Our target is a KilA-N DNA-binding domain-containing protein from Pseudomonadaceae, possibly just one domain of it. The site we are looking at spans a helical stretch, a charged loop and neighbouring strands.

Here is the target: MDSAETVMSRVKPIAFAGVETLSFRQLDELNGLGKGSSFKLFKTHLPALKEDSDYFYVSGDAHPQLLAELKKSEQVYLGSVHLVLLSRAGYEKLQQLSKLVPTRKK

And here is our starting design, an 85-residue helical minibinder: SPEEREAERAIARWREVGQILLGDEVKSAEEYRRYLEELLELAERLRRYPEYRREVRQIFRVLDFALAERPDPGFEALYREVRAQ

This is the structural model for those sequences.
């Protein structure tokens, strides 16, 4: 995974809740990963992440205009109904967690 | 304490079930429903303890993610009832 500063400088970040964020589509494309790879990584580490700080859950019902704009600009996958948007802190935490594979766990 | 061990098992189990539900590995609708119901039961179990509020919210997010990709209207009615409590 590239650094958060590098990734966020290469794409148009998604503004949400007063911060700049990235979608899973943006992360998949920038890191040269297949569709769903960044979501799988997120799922693996979900318990270590904090909602509304590391990521935002964005309901398409509550934010239909934003979802439509993001699909039009191809910043999210066309089939998306709800989104997870990662903050810089969330991306950095996810990146660090993916490098620190647990070596001792029952 | 027995309560702490019960909570630790529930936390470990919800991570397993969540990965199964979100990993696109469940072939049958019956098996899918069973995992959805198990995850919801784990949320109800952990909900009894205020210190696990974050985990309960995360379980609900896993259910939201799974149902958005593969709806189950019968389960969704139960889920709404439990979540509203």
């Amino acid at each position: 995974m590239d650094s958060a500063e590098t990734v966020m400088s290469r794409v148009k970040p998604i503004a949400f809740a007063g911060v700049e964020t990235l979608s899973f589509r943006q992360l998949d494309e920038l890191n040269g990963l297949g569709k769903g790879s960044s979501f799988k990584l997120f799922k693996t580490h979900l318990p270590a992440l904090k909602e509304d700080s590391d990521y935002f859950y964005v309901s398409g019902d509550a934010h239909p205009q934003l979802l439509a704009e993001l699909k039009k600009s191809e910043q999210v996958y066309l089939g998306s109904v709800h989104l997870v948007l990662l903050s810089r802190a969330g991306y950095e935490k996810l990146q660090q967690l993916s490098k620190l594979v647990p070596t001792r766990k029952k | 304490s027995p309560e702490e061990r019960e909570a630790e098992r529930a936390i470990a189990r919800w991570r397993e079930v969540g990965q199964i539900l979100l990993g696109d590995e469940v072939k049958s609708a019956e098996e899918y429903r069973r995992y959805l119901e198990e995850l919801l039961e784990l949320a109800e179990r952990l909900r009894r303890y205020p210190e696990y509020r974050r985990e309960v919210r995360q379980i609900f997010r896993v259910l939201d993610f799974a149902l958005a990709e593969r709806p189950d209207p019968g389960f969704e009615a139960l889920y709404r009832e439990v979540r509203a409590q």

All the structures and binding outcomes are computed, not measured. Each variant carries substitutions in the best binder so far, which we call the parent. At the outset, the binder has no reliably predicted position on the target.

## Variant 1: position 15

We begin in helix 1, changing arginine 15 to phenylalanine, and predicted affinity stays about level. With either a charge or an aromatic ring here, the binder's placement is uncertain, so we keep the parent.

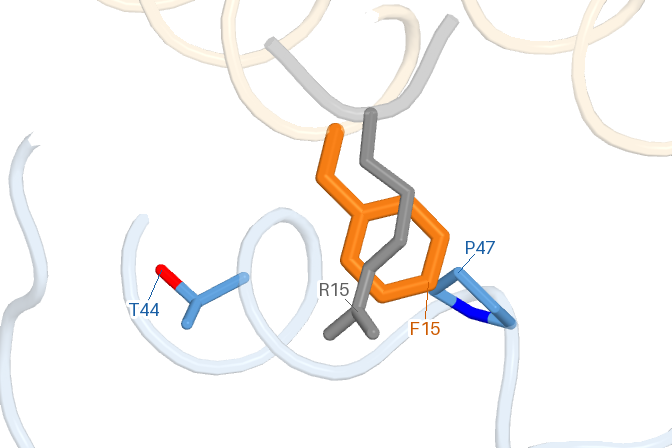
Arginine 15 to phenylalanine, with the old side chain gray, the new one orange, and target residues Thr44 and Pro47 blue. Here and below, any dashes link polar atoms that lie close in one sampled model; the description keeps to bonds found in a majority of the models.

## Variant 2: positions 22 and 61

Leucine 22 to glutamate in helix 1, with arginine 61 to asparagine in helix 3, gives a poorer predicted binder. Neither complex is modelled reliably enough to tell us why.

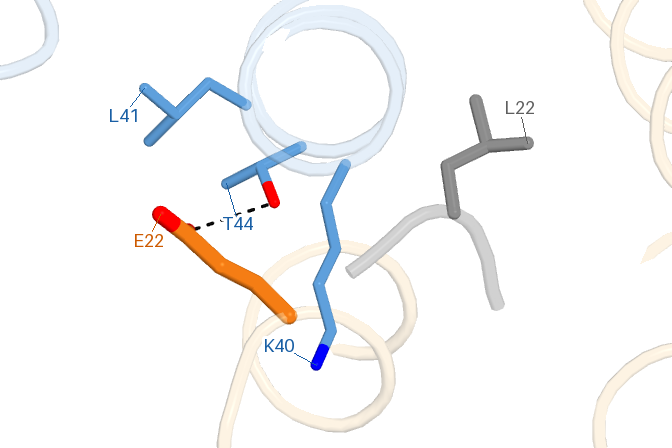
Leucine 22 to glutamate near target Lys40, Leu41 and Thr44, with the old binder overlaid on the new pose.

## Variant 3: positions 57 and 65

Within helix 3, we change arginine 57 to histidine and phenylalanine 65 to methionine. Predicted affinity falls, again with no trustworthy contacts to explain it.

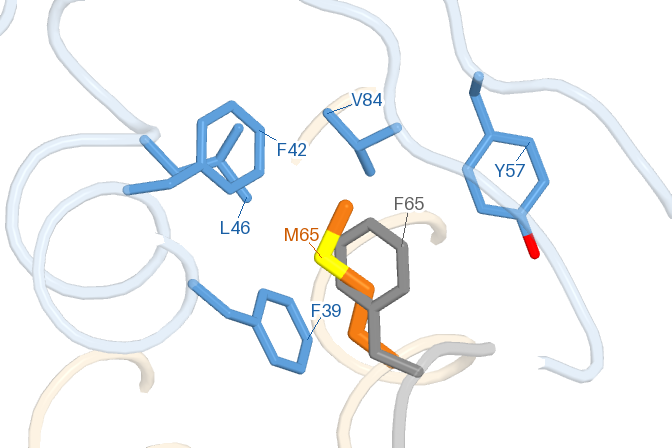
Phenylalanine 65 to methionine, with target Phe39, Phe42, Leu46, Tyr57 and Val84.

## Variant 4: positions 18 and 64

Now take glycine 18 to tyrosine in helix 1 and aspartate 64 to leucine in helix 3. This variant is predicted to bind far more tightly and becomes the parent.

We now have a credible interface. The binder's Tyr18 lies against target Lys43 and Pro47 and hydrogen-bonds to the Lys43 backbone, while its Leu64 rests on target Tyr57. Tyrosine supplies a broad surface where glycine has no side chain, and leucine is easier to bury against a ring than a charged aspartate. Both plausibly help, but we cannot divide the credit.

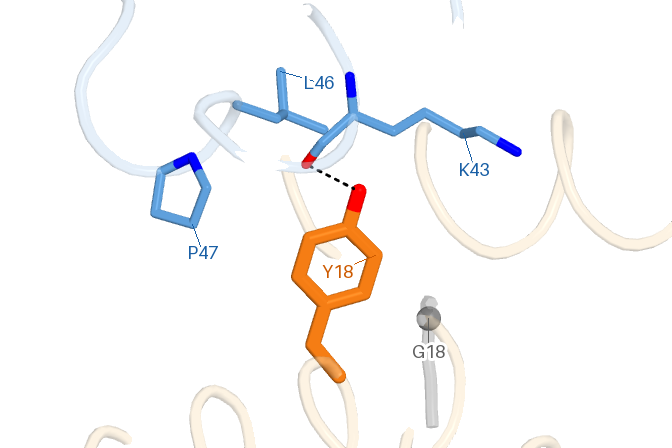
Glycine 18 to tyrosine, with target Lys43, Leu46 and Pro47.

## Variant 5: positions 62 and 83

With valine 62 to alanine in helix 3 and arginine 83 to alanine in helix 4, predicted affinity rises, and we carry both forward.

Position 62 only grazes target Leu46, before and after. Arg83 has no stable partner, but Ala83 nestles against target His82 and makes backbone hydrogen bonds to it and Tyr57. Perhaps a small side chain lets the main chain approach. Elsewhere, binder Tyr18, Gln19 and Arg54 gain contacts with target Leu46, Thr44 and Lys50 respectively, while binder Asp24 loses its salt bridge to Lys40.

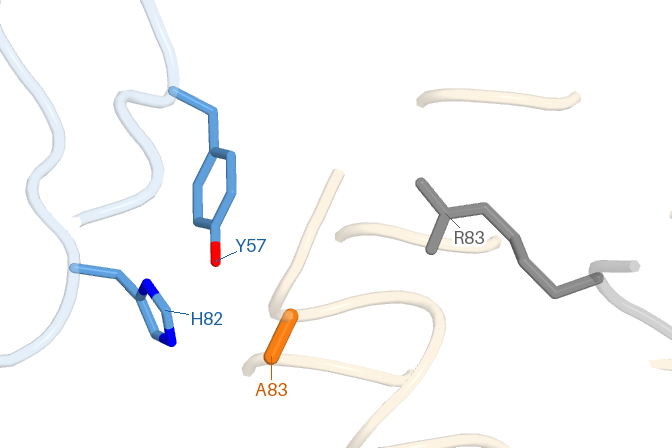
Arginine 83 to alanine near target Tyr57 and His82, with the old binder overlaid on the new pose.

## Variant 6: position 58

Changing glutamine 58 to glutamate in helix 3 makes a poorer predicted binder. Glutamine hydrogen-bonds to the target backbone at Leu46 and Leu49, whereas glutamate merely brushes Leu49. The shapes are alike, but glutamate lacks the amide that can donate hydrogen bonds to backbone carbonyls, and its charge may be unwelcome there.

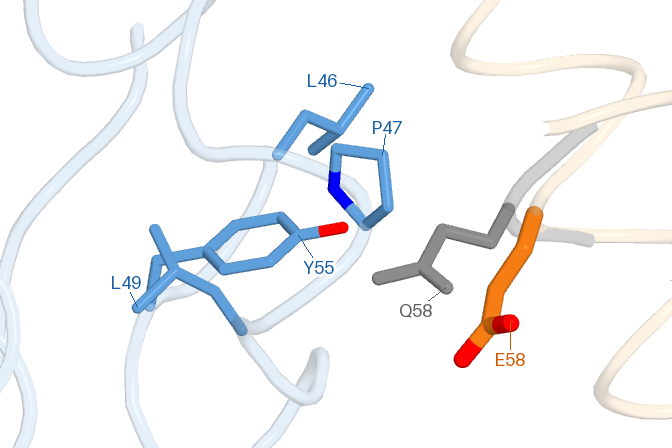
Glutamine 58 to glutamate, with target Leu46, Pro47, Leu49 and Tyr55.

## Variant 7: position 61

Here is arginine 61 to asparagine on its own, and predicted affinity falls steeply. The arginine forms a salt bridge with target Glu51 and leans on Tyr57. Short, neutral asparagine probably replaces neither interaction, and the binder no longer has a dependable placement.

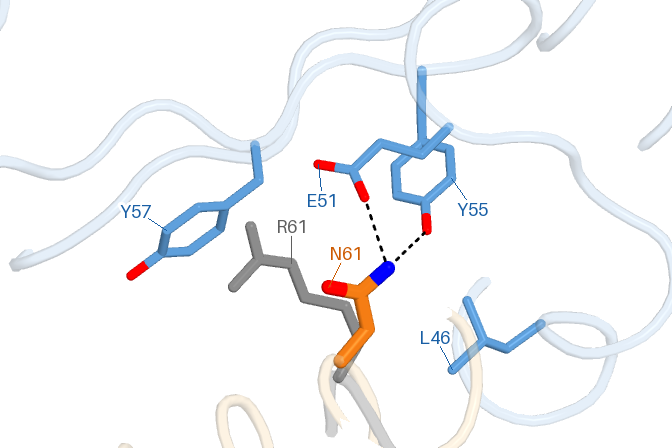
Arginine 61 to asparagine, with target Leu46, Glu51, Tyr55 and Tyr57.

## Variant 8: positions 18 and 58

Combine tyrosine 18 to aspartate with glutamine 58 to tryptophan, and the design is predicted to bind far more weakly. Asp18 trades the ring's contacts for a salt bridge to target Lys43, and Trp58 trades hydrogen bonds for packing against Leu46 and Pro47. The binder shifts, gaining contacts on the target's strands while helix 1 loses others at Thr44 and Pro47. The gains apparently cannot cover the losses.

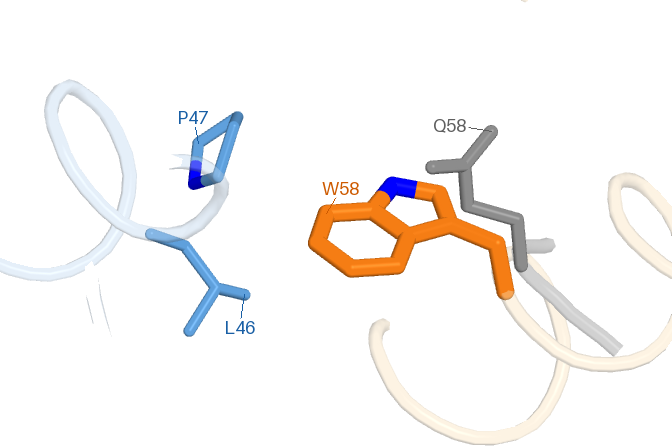
Glutamine 58 to tryptophan near target Leu46 and Pro47, with the old binder overlaid on the new pose.

## Variant 9: positions 22 and 58

Leucine 22 to threonine plus glutamine 58 to phenylalanine yields a much poorer predicted binder. In the parent, Leu22 sits against target Lys43 and Thr44. Threonine offers less nonpolar surface, and phenylalanine cannot make glutamine's hydrogen bonds. Either could matter, but the new arrangement is too uncertain to interpret.

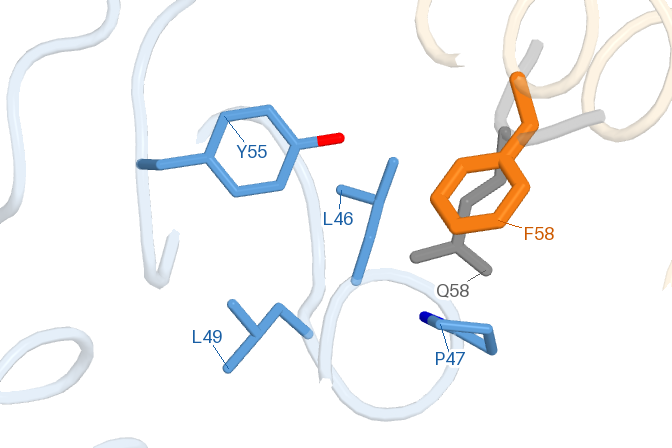
Glutamine 58 to phenylalanine, with target Leu46, Pro47, Leu49 and Tyr55.

## Variant 10: positions 69 and 84

Next come glutamate 69 to alanine in helix 3 and alanine 84 to tyrosine in helix 4. Predicted affinity falls sharply. We lose both Glu69's salt bridge to target Lys43 and Ala84's backbone hydrogen bond to target Ser59, and neither replacement finds a lasting partner. Contacts elsewhere go too, so the cause may be shared.

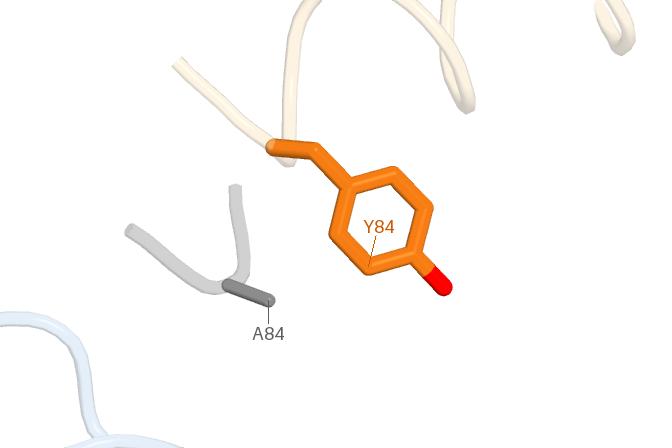
Alanine 84 to tyrosine, with the old binder overlaid on the new pose and no target residue close enough to draw.

## Variant 11: positions 58 and 61

Glutamine 58 to serine with arginine 61 to lysine leaves predicted affinity about the same, and the parent stays. Lysine preserves the salt bridge to target Glu51 and the contact with Tyr57, suggesting that a long, positive side chain is what counts.

Serine only skims target Leu46 and Leu49, so glutamine's hydrogen bonds seem dispensable here. Other contacts also slip, though a new hydrogen bond from binder Arg15 to the target's Pro47 backbone may compensate.

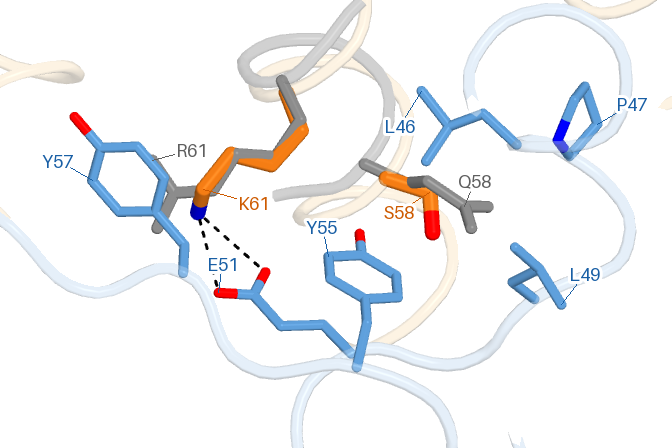
Arginine 61 to lysine and glutamine 58 to serine, with target Leu46, Pro47, Leu49, Glu51, Tyr55 and Tyr57.

## Variant 12: positions 15 and 19

Back in helix 1, we change arginine 15 to glutamate and glutamine 19 to arginine. The variant is predicted to bind about as tightly as the parent, which we retain. Position 15 still meets target Pro47 despite the reversed charge, while position 19 gives up its hydrogen bond to the Thr44 backbone at little apparent cost.

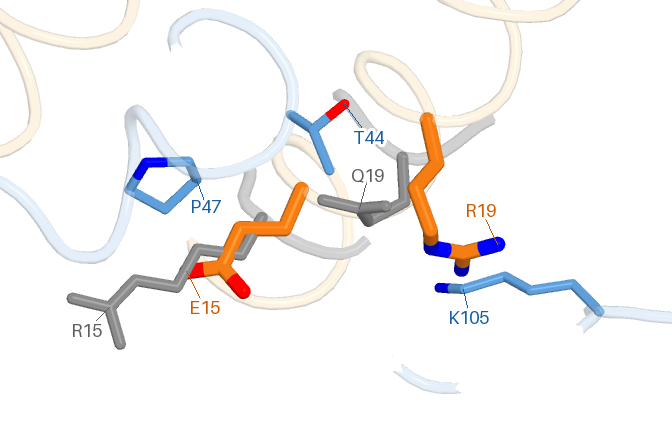
Arginine 15 to glutamate and glutamine 19 to arginine, with target Thr44, Pro47 and Lys105.

## Variant 13: position 83

With alanine 83 to leucine, the design is predicted to bind more weakly. This position loses its hold on target Tyr57 and His82, and neighbouring Ala84 lets go of Ser59, although binder Leu64 now reaches His82. Since arginine also fails to engage here, bulk seems to keep the backbone away.

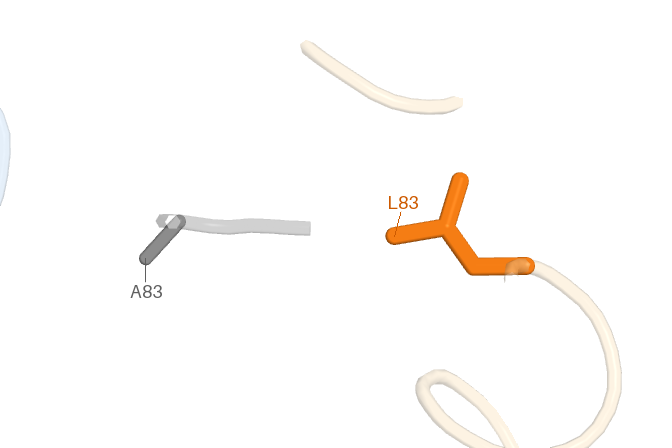
Alanine 83 to leucine, with the old binder overlaid on the new pose and no target residue near enough to show.

## Variant 14: positions 22 and 84

Pair leucine 22 to alanine with alanine 84 to threonine, and predicted affinity falls a long way. Ala22 scarcely reaches target Lys43, and Thr84 brushes target Ser59 and Asp61 without the former backbone hydrogen bond. Binder Ala83 also parts from His82. Two patches seem to loosen at once, so we cannot blame just one.

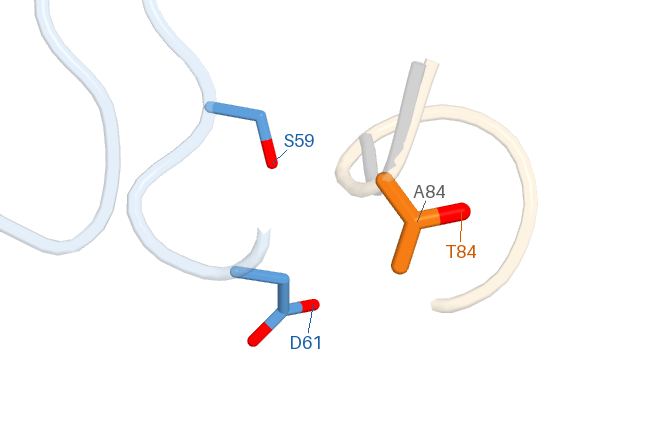
Alanine 84 to threonine, with target Ser59 and Asp61.

## Variant 15: position 15

Arginine 15 to isoleucine gives a better predicted binder, which becomes the parent. Both side chains rest on target Pro47, and binder Ala83 actually loses its hydrogen bond to His82, so the contacts alone don't explain the gain. A compact hydrocarbon may simply suit proline's nonpolar ring better.

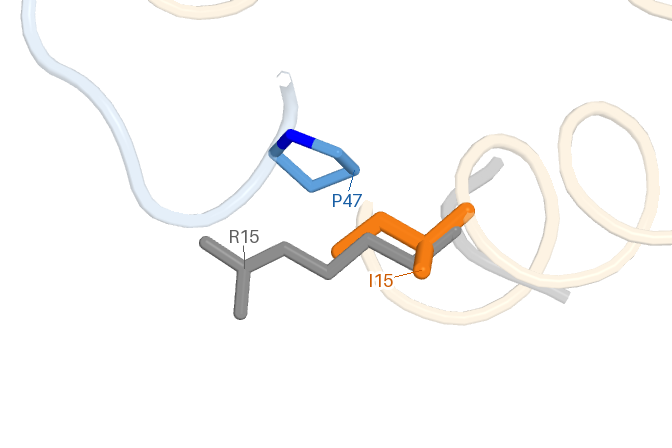
Arginine 15 to isoleucine, with target Pro47.

## Variant 16: positions 51 and 69

Now we change glutamate 51 to arginine, in a binder loop, and glutamate 69 to aspartate. Predicted affinity falls. Position 51 has no persistent target contact either way, and Asp69 keeps the salt bridge to target Lys43. Binder Ala83 loses a backbone hydrogen bond to Ser59, but how either substitution would cause that is unclear.

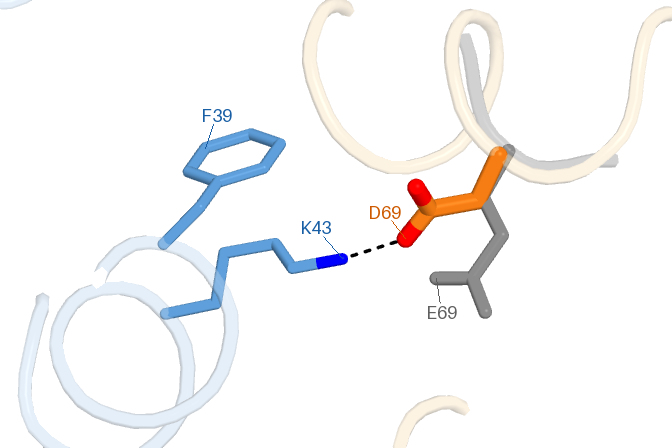
Glutamate 69 to aspartate, with target Phe39 and Lys43.

## Variant 17: positions 62 and 69

Alanine 62 to valine, together with glutamate 69 to glutamine, produces a far poorer predicted binder. Position 62 still hardly meets target Leu46. Neutral Gln69 loses the salt bridge and just grazes target Phe39, while binder Phe65 comes away from Lys43 and Leu46. The missing charge is a reasonable suspect, though valine may contribute.

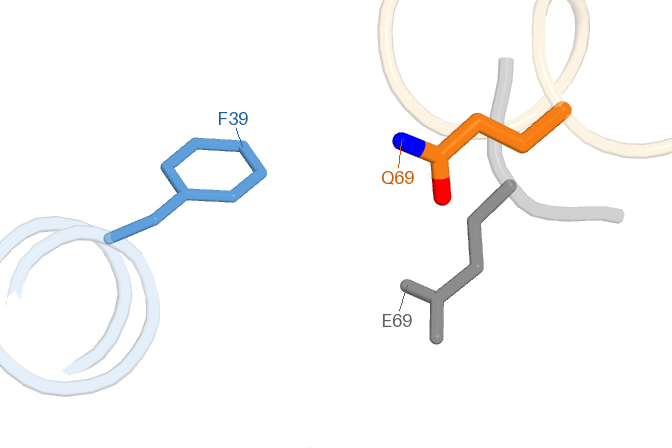
Glutamate 69 to glutamine near target Phe39, with the old binder overlaid on the new pose.

## Variant 18: position 18

Change tyrosine 18 to arginine, and the design is predicted to bind much more weakly. Tyrosine covers target Lys43, Leu46 and Pro47, but with arginine the whole placement becomes doubtful. A flexible, positive chain beside a lysine is probably a poor stand-in for that ring.

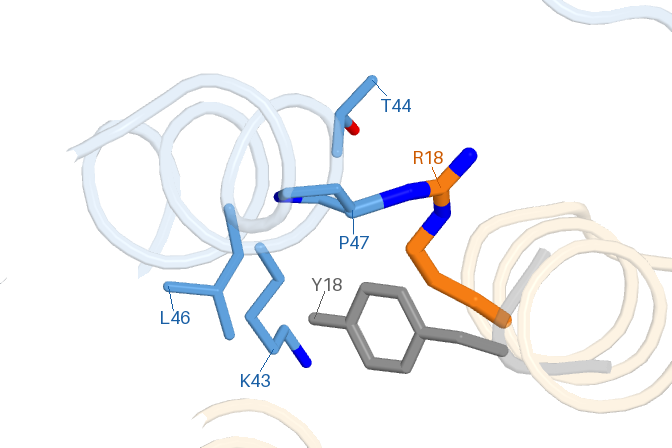
Tyrosine 18 to arginine, with target Lys43, Thr44, Leu46 and Pro47.

## Variant 19: position 58

Glutamine 58 to glutamate returns, now on the Ile15 parent, and predicted affinity falls sharply. Hydrogen bonds to the target's Leu46 and Leu49 backbone give way to glancing contacts, including one with the like-charged Glu51. Binder Ala83 also loses its bonds to Tyr57 and Ser59, which may explain the larger penalty this time.

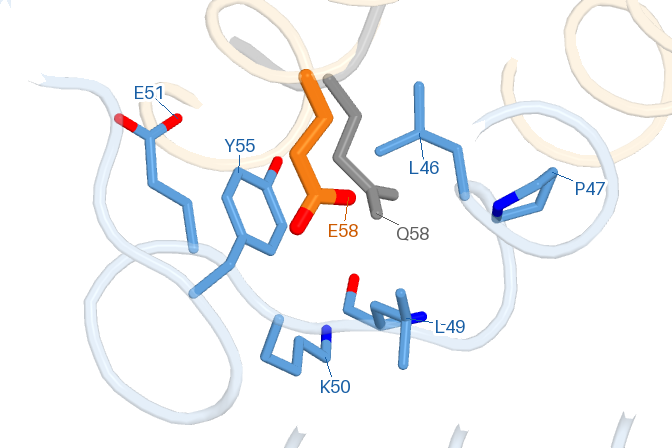
Glutamine 58 to glutamate, with target Leu46, Pro47, Leu49, Lys50, Glu51 and Tyr55.

## What the predictions favor

The best design is variant 15, carrying Ile15, Tyr18, Ala62, Leu64 and Ala83. It has a confidently modelled interface and is predicted to bind far more tightly than the start.

Here is its sequence: SPEEREAERAIARWIEVYQILLGDEVKSAEEYRRYLEELLELAERLRRYPEYRREVRQIFRALLFALAERPDPGFEALYREVAAQ

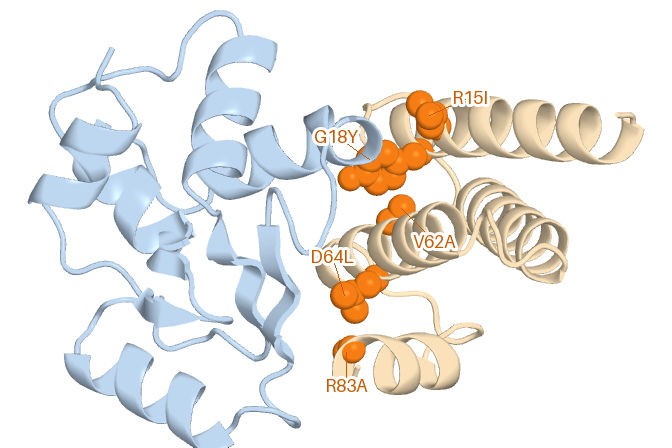
The final complex, with the target pale blue, the binder pale orange, and side chains that differ from the start as orange spheres.

On binder helix 1, the predictions favor nonpolar surface against the target's Lys43 to Pro47 stretch: tyrosine at 18, supported by Trp14, Ile15 and Leu22.

On helix 3, they favor Leu64 against target Tyr57, and Phe65 among target Phe39, Phe42, Leu46 and Val84. Matched charges surround this core: arginine or lysine at 61 for target Glu51, Arg57 for target Glu51 and Asp52, and glutamate at 69 for target Lys43. Glutamine at 58 bonds to the target backbone, though serine is tolerated alongside Lys61. On helix 4, alanines at 83 and 84 appear to let the binder's backbone reach the target's strands.

The things to avoid are charge at 18, glutamate at 58, a short neutral residue at 61 and bulk at 83. Paired substitutions also caution, less directly, against aromatics at 58, shrinking 22, enlarging 84 and removing the negative charge at 69.